# Mutating a minibinder against a ribonuclease P protein

The target was the ribonuclease P protein component from Candidatus Doudnabacteria.

Target sequence: MPKLTLLKTEKDFSAFRKSQSYHSKLLTLRVHFAANQNFPRFGFIVPKKVLAKATARNLVKRRIKNLLVKVQPRLKPADLLFFPKAGLVKIKFGELEEIVNKLFTDARLWKS

Starting binder sequence: DEEEEDEYDLLILFFEIKILAEKIENGEEIDVKSIIKLFSWIMEIVRKVSSKGGKNKKLAEELKKKFEKVLKKLNQ

Predicted structure:
């Protein structure tokens, strides 16, 4: 089963300072293309101000990660940083999928 | 808009400080050059958003205070 590679270090996150943002109603994405990168890596920033309960923050991350496992082979190798909004907790999976796919299309992340 | 983009920059900086604080708590080695660069960027964005006012001013002040607390722990 393919697993996701997650961003870990402060250097990984510092690469997103002043990077291009792509917006949707419930999710913002920042993208960073690095030289010689072979596969996508993923990160999530969900402040307590957005979702106070840790279980809710983890649920949002898990829902996005489950989708990413399925689409990862079709993605260009880039670092992706997600900023979920509170409303993502309650939407249906199909709606989440539409949101993420639109962001990936806007950011030109699909392999051609 | 620029205000929203500044907010994302501030959130990223909060996350970097969180990672730094965890490294200090775990006794991991800290690269001084990385800390100097982080401090410089924090002061730059604090100056930028403070001159503009708005909601990000409070967030930037909180960021600066959090970083200063981490620096004090590093010197102990």
């Amino acid at each position: 089963m393919p697993k996701l590679t997650l961003l870990k270090t402060e250097k990984d996150f510092s690469a997103f300072r002043k990077s291009q943002s792509y917006h949707s109603k419930l999710l913002t994405l920042r993208v960073h293309f690095a030289a010689n990168q072979n596969f996508p890596r993923f990160g999530f920033i969900v402040p307590k101000k957005v979702l106070a309960k840790a279980t809710a923050r983890n649920l949002v991350k898990r829902r996005i990660k489950n989708l990413l496992v399925k689409v990862q082979p079709r993605l260009k190798p880039a670092d992706l940083l997600f900023f979920p909004k509170a409303g993502l907790v309650k939407i249906k999976f199909g709606e989440l999928e539409e949101i993420v796919n639109k962001l990936f299309t806007d950011a030109r992340l699909w392999k051609s | 808009d620029e205000e929203e983009e500044d907010e994302y920059d501030l959130l990223i900086l909060f996350f970097e400080i969180k990672i730094l604080a965890e490294k200090i708590e775990n006794g991991e080695e800290i690269d001084v050059k990385s800390i100097i660069k982080l401090f410089s960027w924090i002061m730059e964005i604090v100056r930028k958003v403070s001159s503009k006012g708005g909601k990000n001013k409070k967030l930037a002040e909180e960021l600066k205070k959090k970083f200063e607390k981490v620096l004090k722990k590093l010197n102990q």

Nothing here was measured in a binding experiment; every structure and outcome came from a computational prediction.

## 1. Tyr8Leu, Leu13Ile and Lys55Glu

In the binder's first helix, Tyr8 lay against target His23, Thr28 and Phe83 and hydrogen-bonded to Thr28, while Leu13 grazed target Arg17. Lys55, in the third helix, made no lasting contact.

The triple mutant ranked higher than the start and became the best design so far. Leu8 packed against target Arg30 and Phe83, and binder Glu4 gained packing and a hydrogen bond with target His23. Ile13 and Glu55 stayed off the target. The smaller leucine may have made room for Glu4, although no mutation was tested alone.

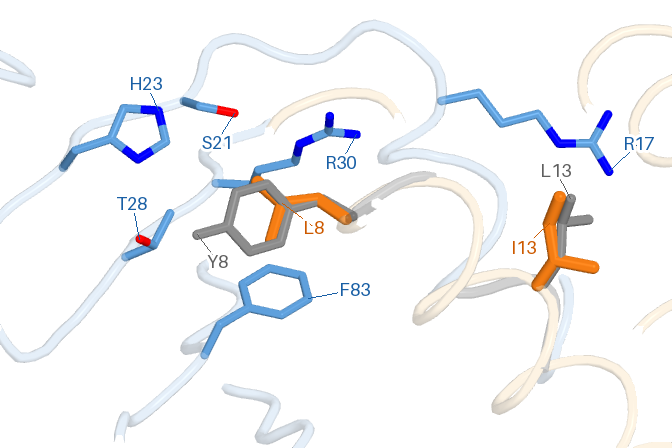
Tyr8Leu and Leu13Ile are shown near target Arg17, His23, Arg30 and Phe83, with old side chains gray, new ones orange and target residues blue. In every panel, a dashed line is a polar contact in that particular model; the text follows the consensus of the predictions, so the two can differ.

## 2. Ser34Val

Ser34, in the binder's second helix, only brushed target Glu10 and Lys11.

Predicted affinity was essentially unchanged, and serine stayed. Valine packed against Glu10, but binder Asp31 lost its salt bridge to Lys11, so the two effects may have cancelled.

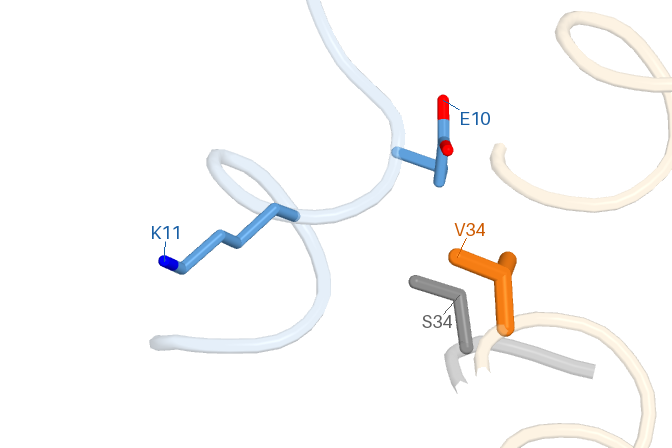
Ser34Val is shown beside target Glu10 and Lys11.

## 3. Glu5Leu, Glu16Arg and Leu38Met

Binder Glu5 hydrogen-bonded to target Ser21 and His23 and held Arg30 through a salt bridge and a backbone hydrogen bond. Further along the first helix, Glu16 rested on target Glu10, Phe13 and Ser14 and paired with Arg17. Leu38, in the second helix, grazed Arg17.

This mutant was expected to be a much weaker binder and was dropped. It adopted a different pose, in which Leu5 merely packed on Arg30, Arg16 paired with Glu10 and Met38 had no steady partner. Losing Glu5's polar network was a plausible cause, though the effects could not be separated.

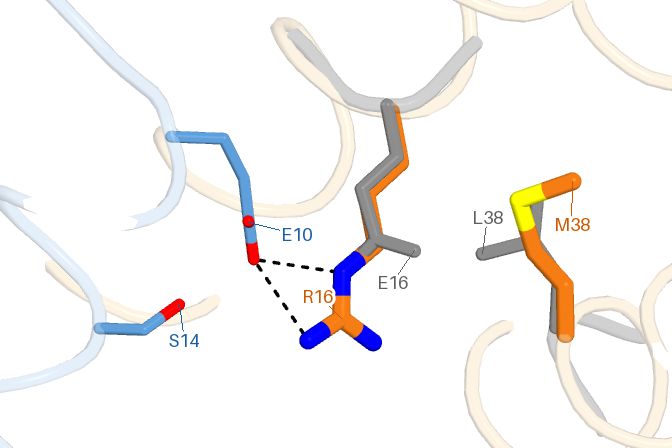
Glu16Arg and Leu38Met are shown with target Glu10 and Ser14, the old binder laid onto the new pose.

## 4. Leu8Ala

Binder Leu8 packed against target Arg30 and Phe83.

With alanine, predicted affinity fell sharply, so leucine was retained. Ala8 reached only Phe83, and a new contact between binder Trp41 and target Lys18 did not compensate. A lone methyl group probably covered too little of this nonpolar patch.

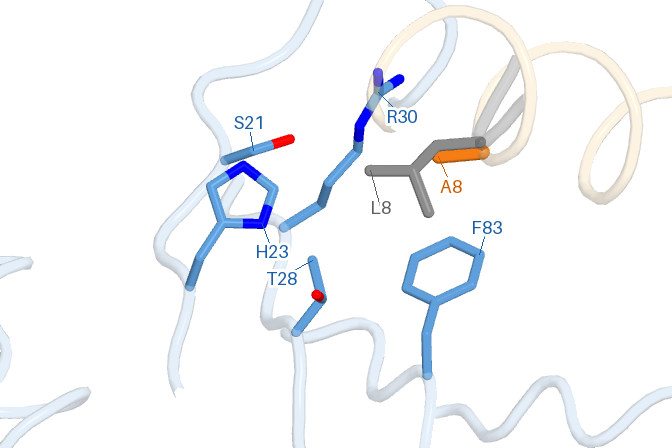
Leu8Ala is shown near target Thr28, Arg30 and Phe83.

## 5. Asp9Lys, Phe15Lys and Lys37Ser

In the binder's first helix, Asp9 formed a salt bridge with target Arg30, and Phe15 lay on target Phe13 and Ile45. Lys37, in the second helix, brushed target Arg17.

The mutant ranked far lower and was discarded. The model could not place it reliably, leaving no new contacts to interpret. Lys9 may have been repelled by Arg30, but the other mutations could also have contributed.

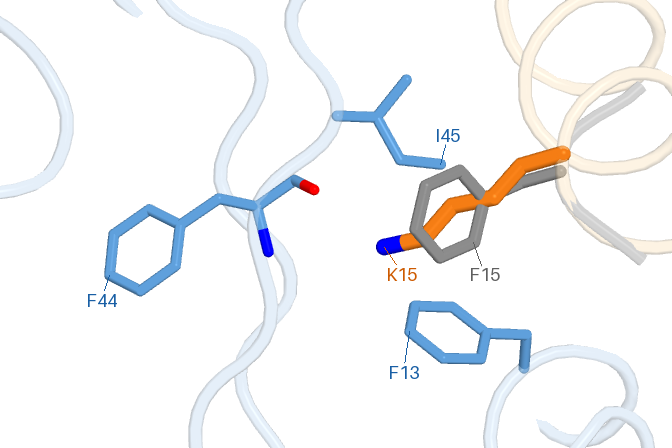
Phe15Lys is shown with target Phe13, Phe44 and Ile45, the mutant laid onto the earlier design's pose.

## 6. Glu5Lys

This mutation reversed the charge of binder Glu5, the partner of target Ser21, His23 and Arg30.

The modelled interaction got weaker, and glutamate stayed. Only the backbone hydrogen bond to Arg30 survived. Lysine's side chain cannot accept hydrogen bonds, and its positive charge probably suited the neighboring arginine poorly.

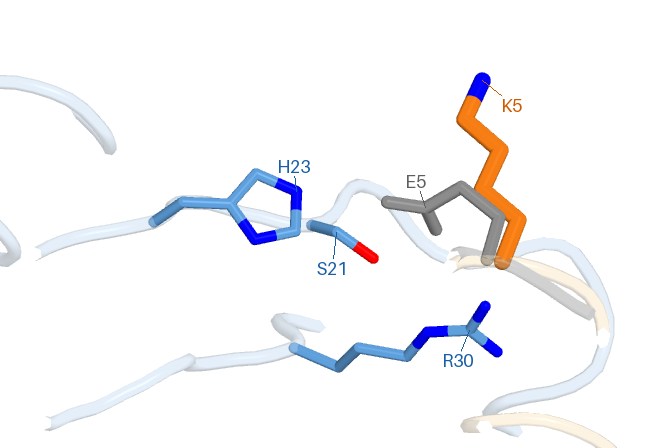
Glu5Lys is shown facing target Ser21, His23 and Arg30.

## 7. Glu5Gln

Glutamine preserved the shape of binder Glu5 but removed the charge it presented to target Ser21, His23 and Arg30.

The mutant was predicted to bind more weakly and was set aside. Gln5 hydrogen-bonded to all three residues, yet the salt bridge was gone, suggesting that the negative charge itself mattered.

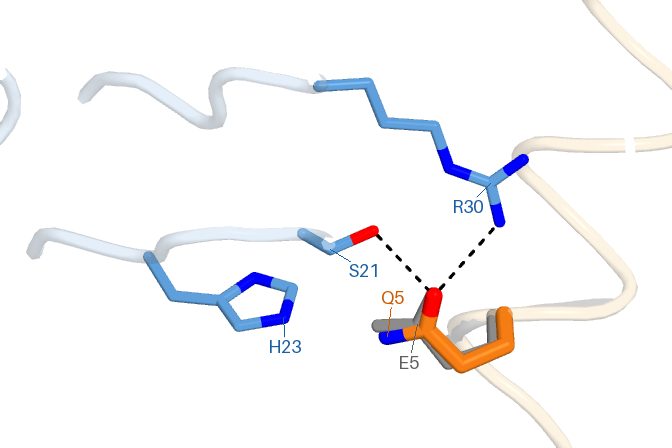
Glu5Gln is shown with target Ser21, His23 and Arg30.

## 8. Asp31Glu

Asp31, in a binder loop, formed a salt bridge with target Lys11.

The longer acid ranked about the same and was not adopted. Glu31 made no steady contact, so this bridge probably contributed little, as is common for exposed charge pairs.

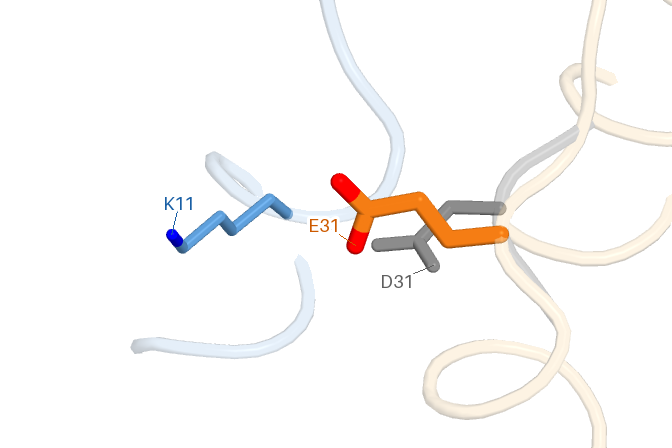
Asp31Glu is shown near target Lys11.

## 9. Lys23Tyr and Lys37Ile

Lys23, late in the binder's first helix, paired with target Glu10. Binder Lys37 only skimmed target Arg17.

Predicted affinity dropped steeply, and both lysines were kept. No dependable pose emerged. Tyrosine could not have replaced the salt bridge to Glu10, which may have mattered, but the role of Ile37 remained unknown.

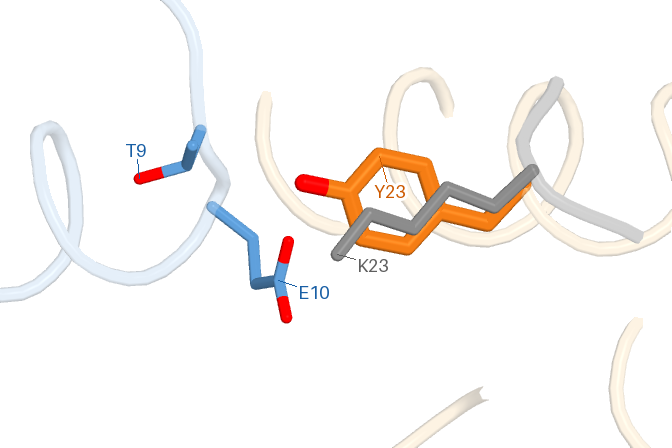
Lys23Tyr is shown with target Thr9 and Glu10, the mutant laid onto the earlier design's pose.

## 10. Glu16Gln

Binder Glu16 packed against target Glu10, Phe13 and Ser14 and formed a salt bridge with Arg17.

The mutant was expected to be a stronger binder and became the best design so far. Gln16 kept the packing without the bridge. Binder Ser34 gained packing and a hydrogen bond with Glu10, and binder Ser40 bonded to Arg17, while Leu8 lost touch with target Arg30. Removing a negative charge beside Glu10 probably relieved repulsion that had outweighed the salt bridge.

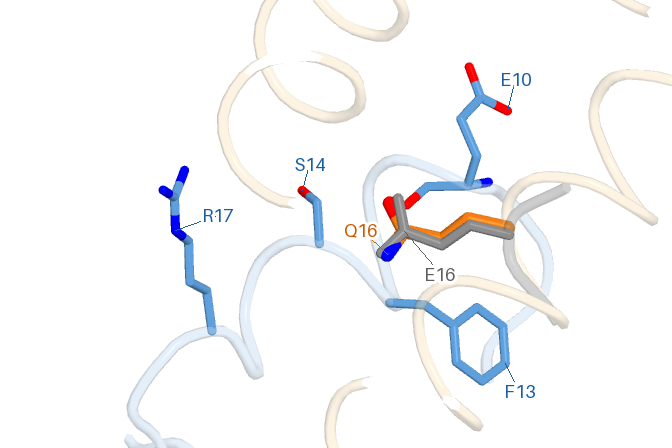
Glu16Gln is shown among target Glu10, Phe13, Ser14 and Arg17.

## 11. Phe15Lys

Binder Phe15, which lay on target Phe13 and Ile45, was now mutated alone.

The modelled interaction held steady, and the mutation was not carried into the next mutant. Lys15 still packed on Phe13, presumably through its hydrocarbon stem, but no longer on Ile45. The aromatic ring seemed dispensable, pointing suspicion in mutant 5 toward Asp9Lys or Lys37Ser.

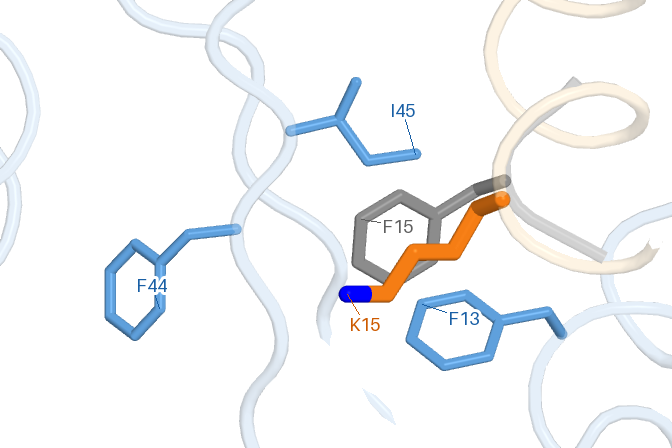
Phe15Lys is shown beside target Phe13, Phe44 and Ile45.

## 12. Leu20Phe

Leu20, in the binder's first helix, rested against target Glu10.

Predicted affinity fell, so leucine stayed. Phe20 also touched Glu10, and binder Leu8 gained contacts with target Thr28 and Arg30. However, binder Ile19, Ser34 and Ser40 lost contacts with target Thr9, Glu10 and Arg17, respectively. The bulkier ring may have pried this end of the interface apart.

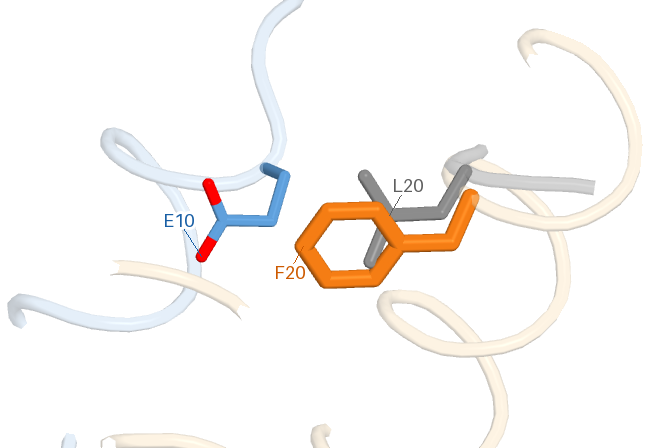
Leu20Phe is shown against target Glu10.

## 13. Phe15Lys and Ile45Met

The mutation of binder Phe15, over target Phe13 and Ile45, was paired with one at the binder's own Ile45, a second-helix residue with no steady target contact.

This pair was predicted to bind more tightly and became the best design so far. Lys15 now packed on both target residues, while Met45 stayed off the target. Since Phe15Lys alone had been neutral, the gain seemed to need Met45, alone or in combination. The contacts did not explain why.

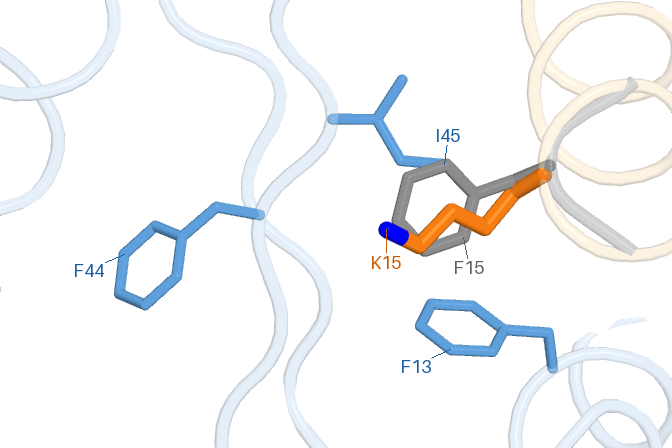
Phe15Lys is shown with target Phe13, Phe44 and Ile45.

## 14. Glu5Gln and Glu7Trp

Binder Glu5 engaged target Ser21, His23 and Arg30, while nearby Glu7 formed a salt bridge with target Lys49.

The modelled interaction got much weaker, and neither mutation was kept. In a shifted pose, Gln5 hydrogen-bonded to Arg30 and the backbone of target Arg17, and Trp7 lay on target Pro47. Binder Glu3 took over Lys49, Glu4 moved from His23 to target Thr28, and Asp9 lost its bridge to Arg30. Removing two acids probably loosened the helix's hold on this basic surface.

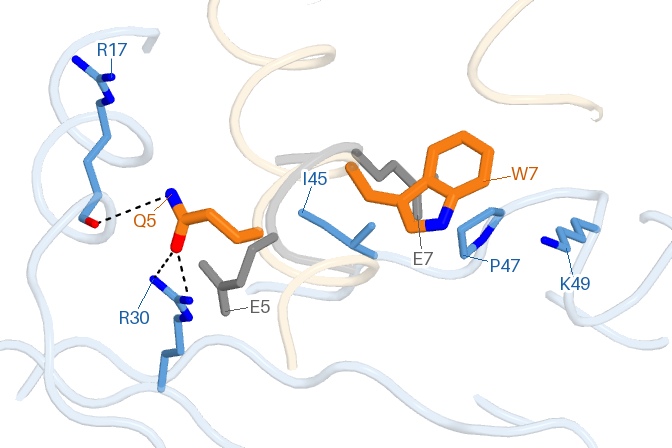
Glu5Gln and Glu7Trp are shown with target Arg17, Arg30, Pro47 and Lys49, the old binder laid onto the new pose.

## 15. Ile12Trp and Trp41Glu

Ile12, in the binder's first helix, nestled among target Phe13, Arg30, Leu81 and Phe83. Trp41, in the second, packed against target Arg17.

The mutant ranked far lower and was abandoned, with no trustworthy pose. Tryptophan may have been too large for Ile12's site, and glutamate lacked the broad ring that had covered Arg17. Either could have been responsible.

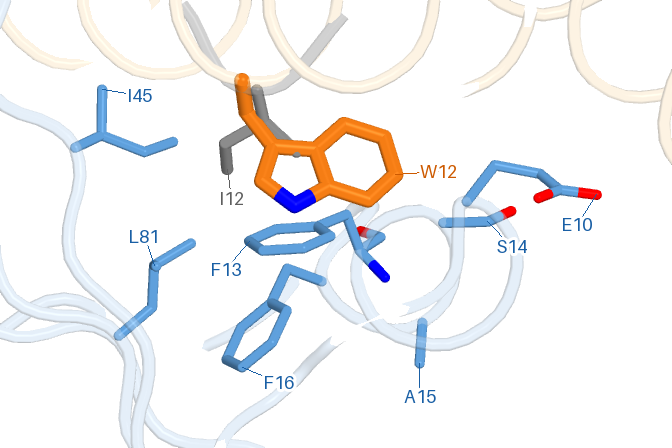
Ile12Trp is shown near target Phe13, Phe16, Ile45 and Leu81, the mutant laid onto the earlier design's pose.

## 16. Leu8Tyr and Trp41His

Binder Leu8 touched target Phe83, and binder Trp41 lay against target Arg17.

This mutant was expected to be a far weaker binder and was not kept. Tyr8 packed on Phe83 and regained its hydrogen bond to target Thr28, while His41 packed on and bonded to Arg17. However, binder Glu4 lost target His23, and binder Gln16 lost target Phe13. Tyrosine may have crowded out Glu4, echoing mutant 1 in reverse, though the smaller ring at position 41 could also have hurt.

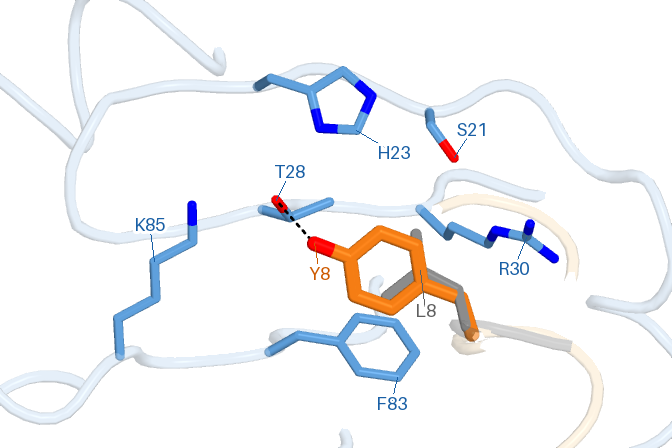
Leu8Tyr is shown near target His23, Thr28, Arg30 and Phe83.

## 17. Leu8Asp, Ser34Thr and Ile42Thr

Binder Leu8 packed on target Phe83, and binder Ser34 hydrogen-bonded to target Glu10. Ile42, in the second helix, had no lasting target contact.

Predicted affinity fell a long way, and all three mutations were dropped. Asp8 still touched Phe83, Thr34 met Glu10 without the hydrogen bond, and Thr42 stayed off the target. Binder Glu4 traded target His23 for Thr28, and binder Glu5 lost target Ser21. Placing a charge against an aromatic patch was a likely cost, although it was not isolated.

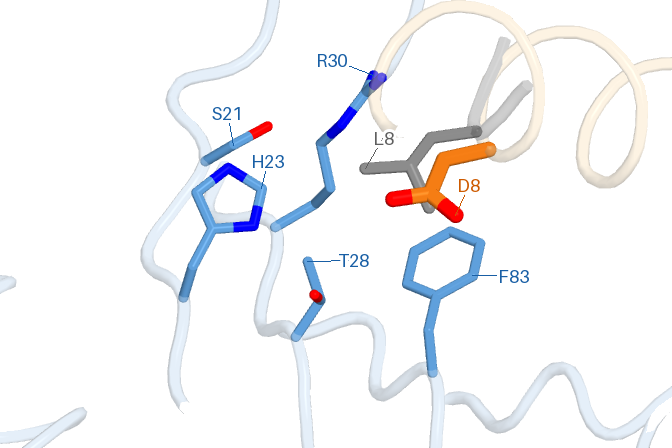
Leu8Asp is shown near target His23, Thr28, Arg30 and Phe83.

## 18. Ser34Arg

Binder Ser34 packed against and hydrogen-bonded to target Glu10.

The mutant ranked about level, so serine remained. Arg34 formed a salt bridge with Glu10, touched target Lys11 and bonded to target Ser14, but binder Lys23 lost its own bridge to Glu10. One positive partner apparently just replaced another.

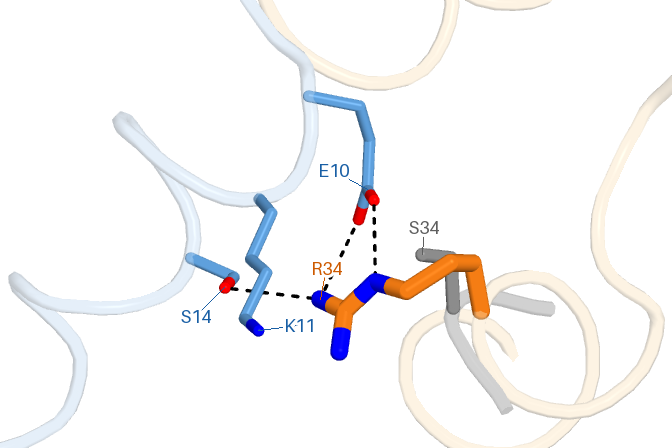
Ser34Arg is shown with target Glu10, Lys11 and Ser14.

## The final design and what the predictions favored

Mutant 13 was the best overall, carrying Tyr8Leu, Leu13Ile, Phe15Lys, Glu16Gln, Ile45Met and Lys55Glu. It ranked far above the start, with a confidently modelled interface.

Final binder sequence: DEEEEDELDLLIIFKQIKILAEKIENGEEIDVKSIIKLFSWIMEMVRKVSSKGGENKKLAEELKKKFEKVLKKLNQ

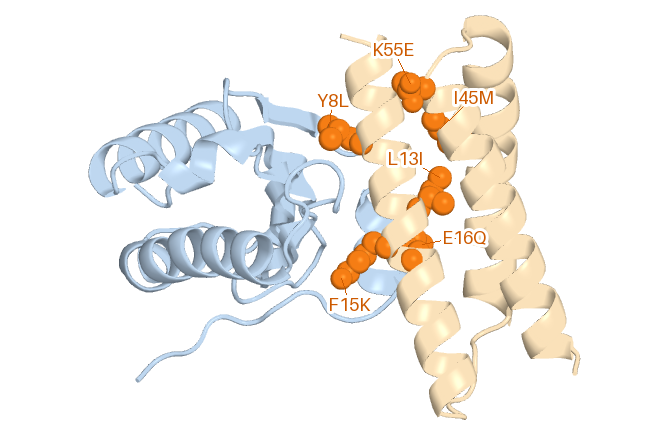
The final complex is shown with the target pale blue, the binder pale orange and side chains that differ from the start as orange spheres.

The binder's first helix carried most of the interface. At its start, the predictions favored acids: Glu4 facing target His23 and Lys85, Glu7 facing Lys49, and Glu5 and Asp9 facing Arg30. The evidence was clearest for Glu5, where even glutamine lowered predicted affinity.

In the middle, they favored medium-sized aliphatic side chains, with binder Leu8, Leu11 and Ile12 around target Phe83. Position 15, over target Phe13, accepted phenylalanine or lysine. Near target Glu10, neutral Gln16 and compact Leu20 were preferred, with binder Lys23 supplying a countercharge. On the second helix, Ser40, Trp41 and Glu44 met target Arg17, while position 34 tolerated serine, valine or arginine.

The predictions argued against removing the charge at binder position 5, shrinking Leu8 to alanine, placing an acid at 16 or putting phenylalanine at 20. Reversing Asp9's charge, enlarging Ile12 and replacing Lys23 or Trp41 also looked risky, although these were tested only alongside other mutations.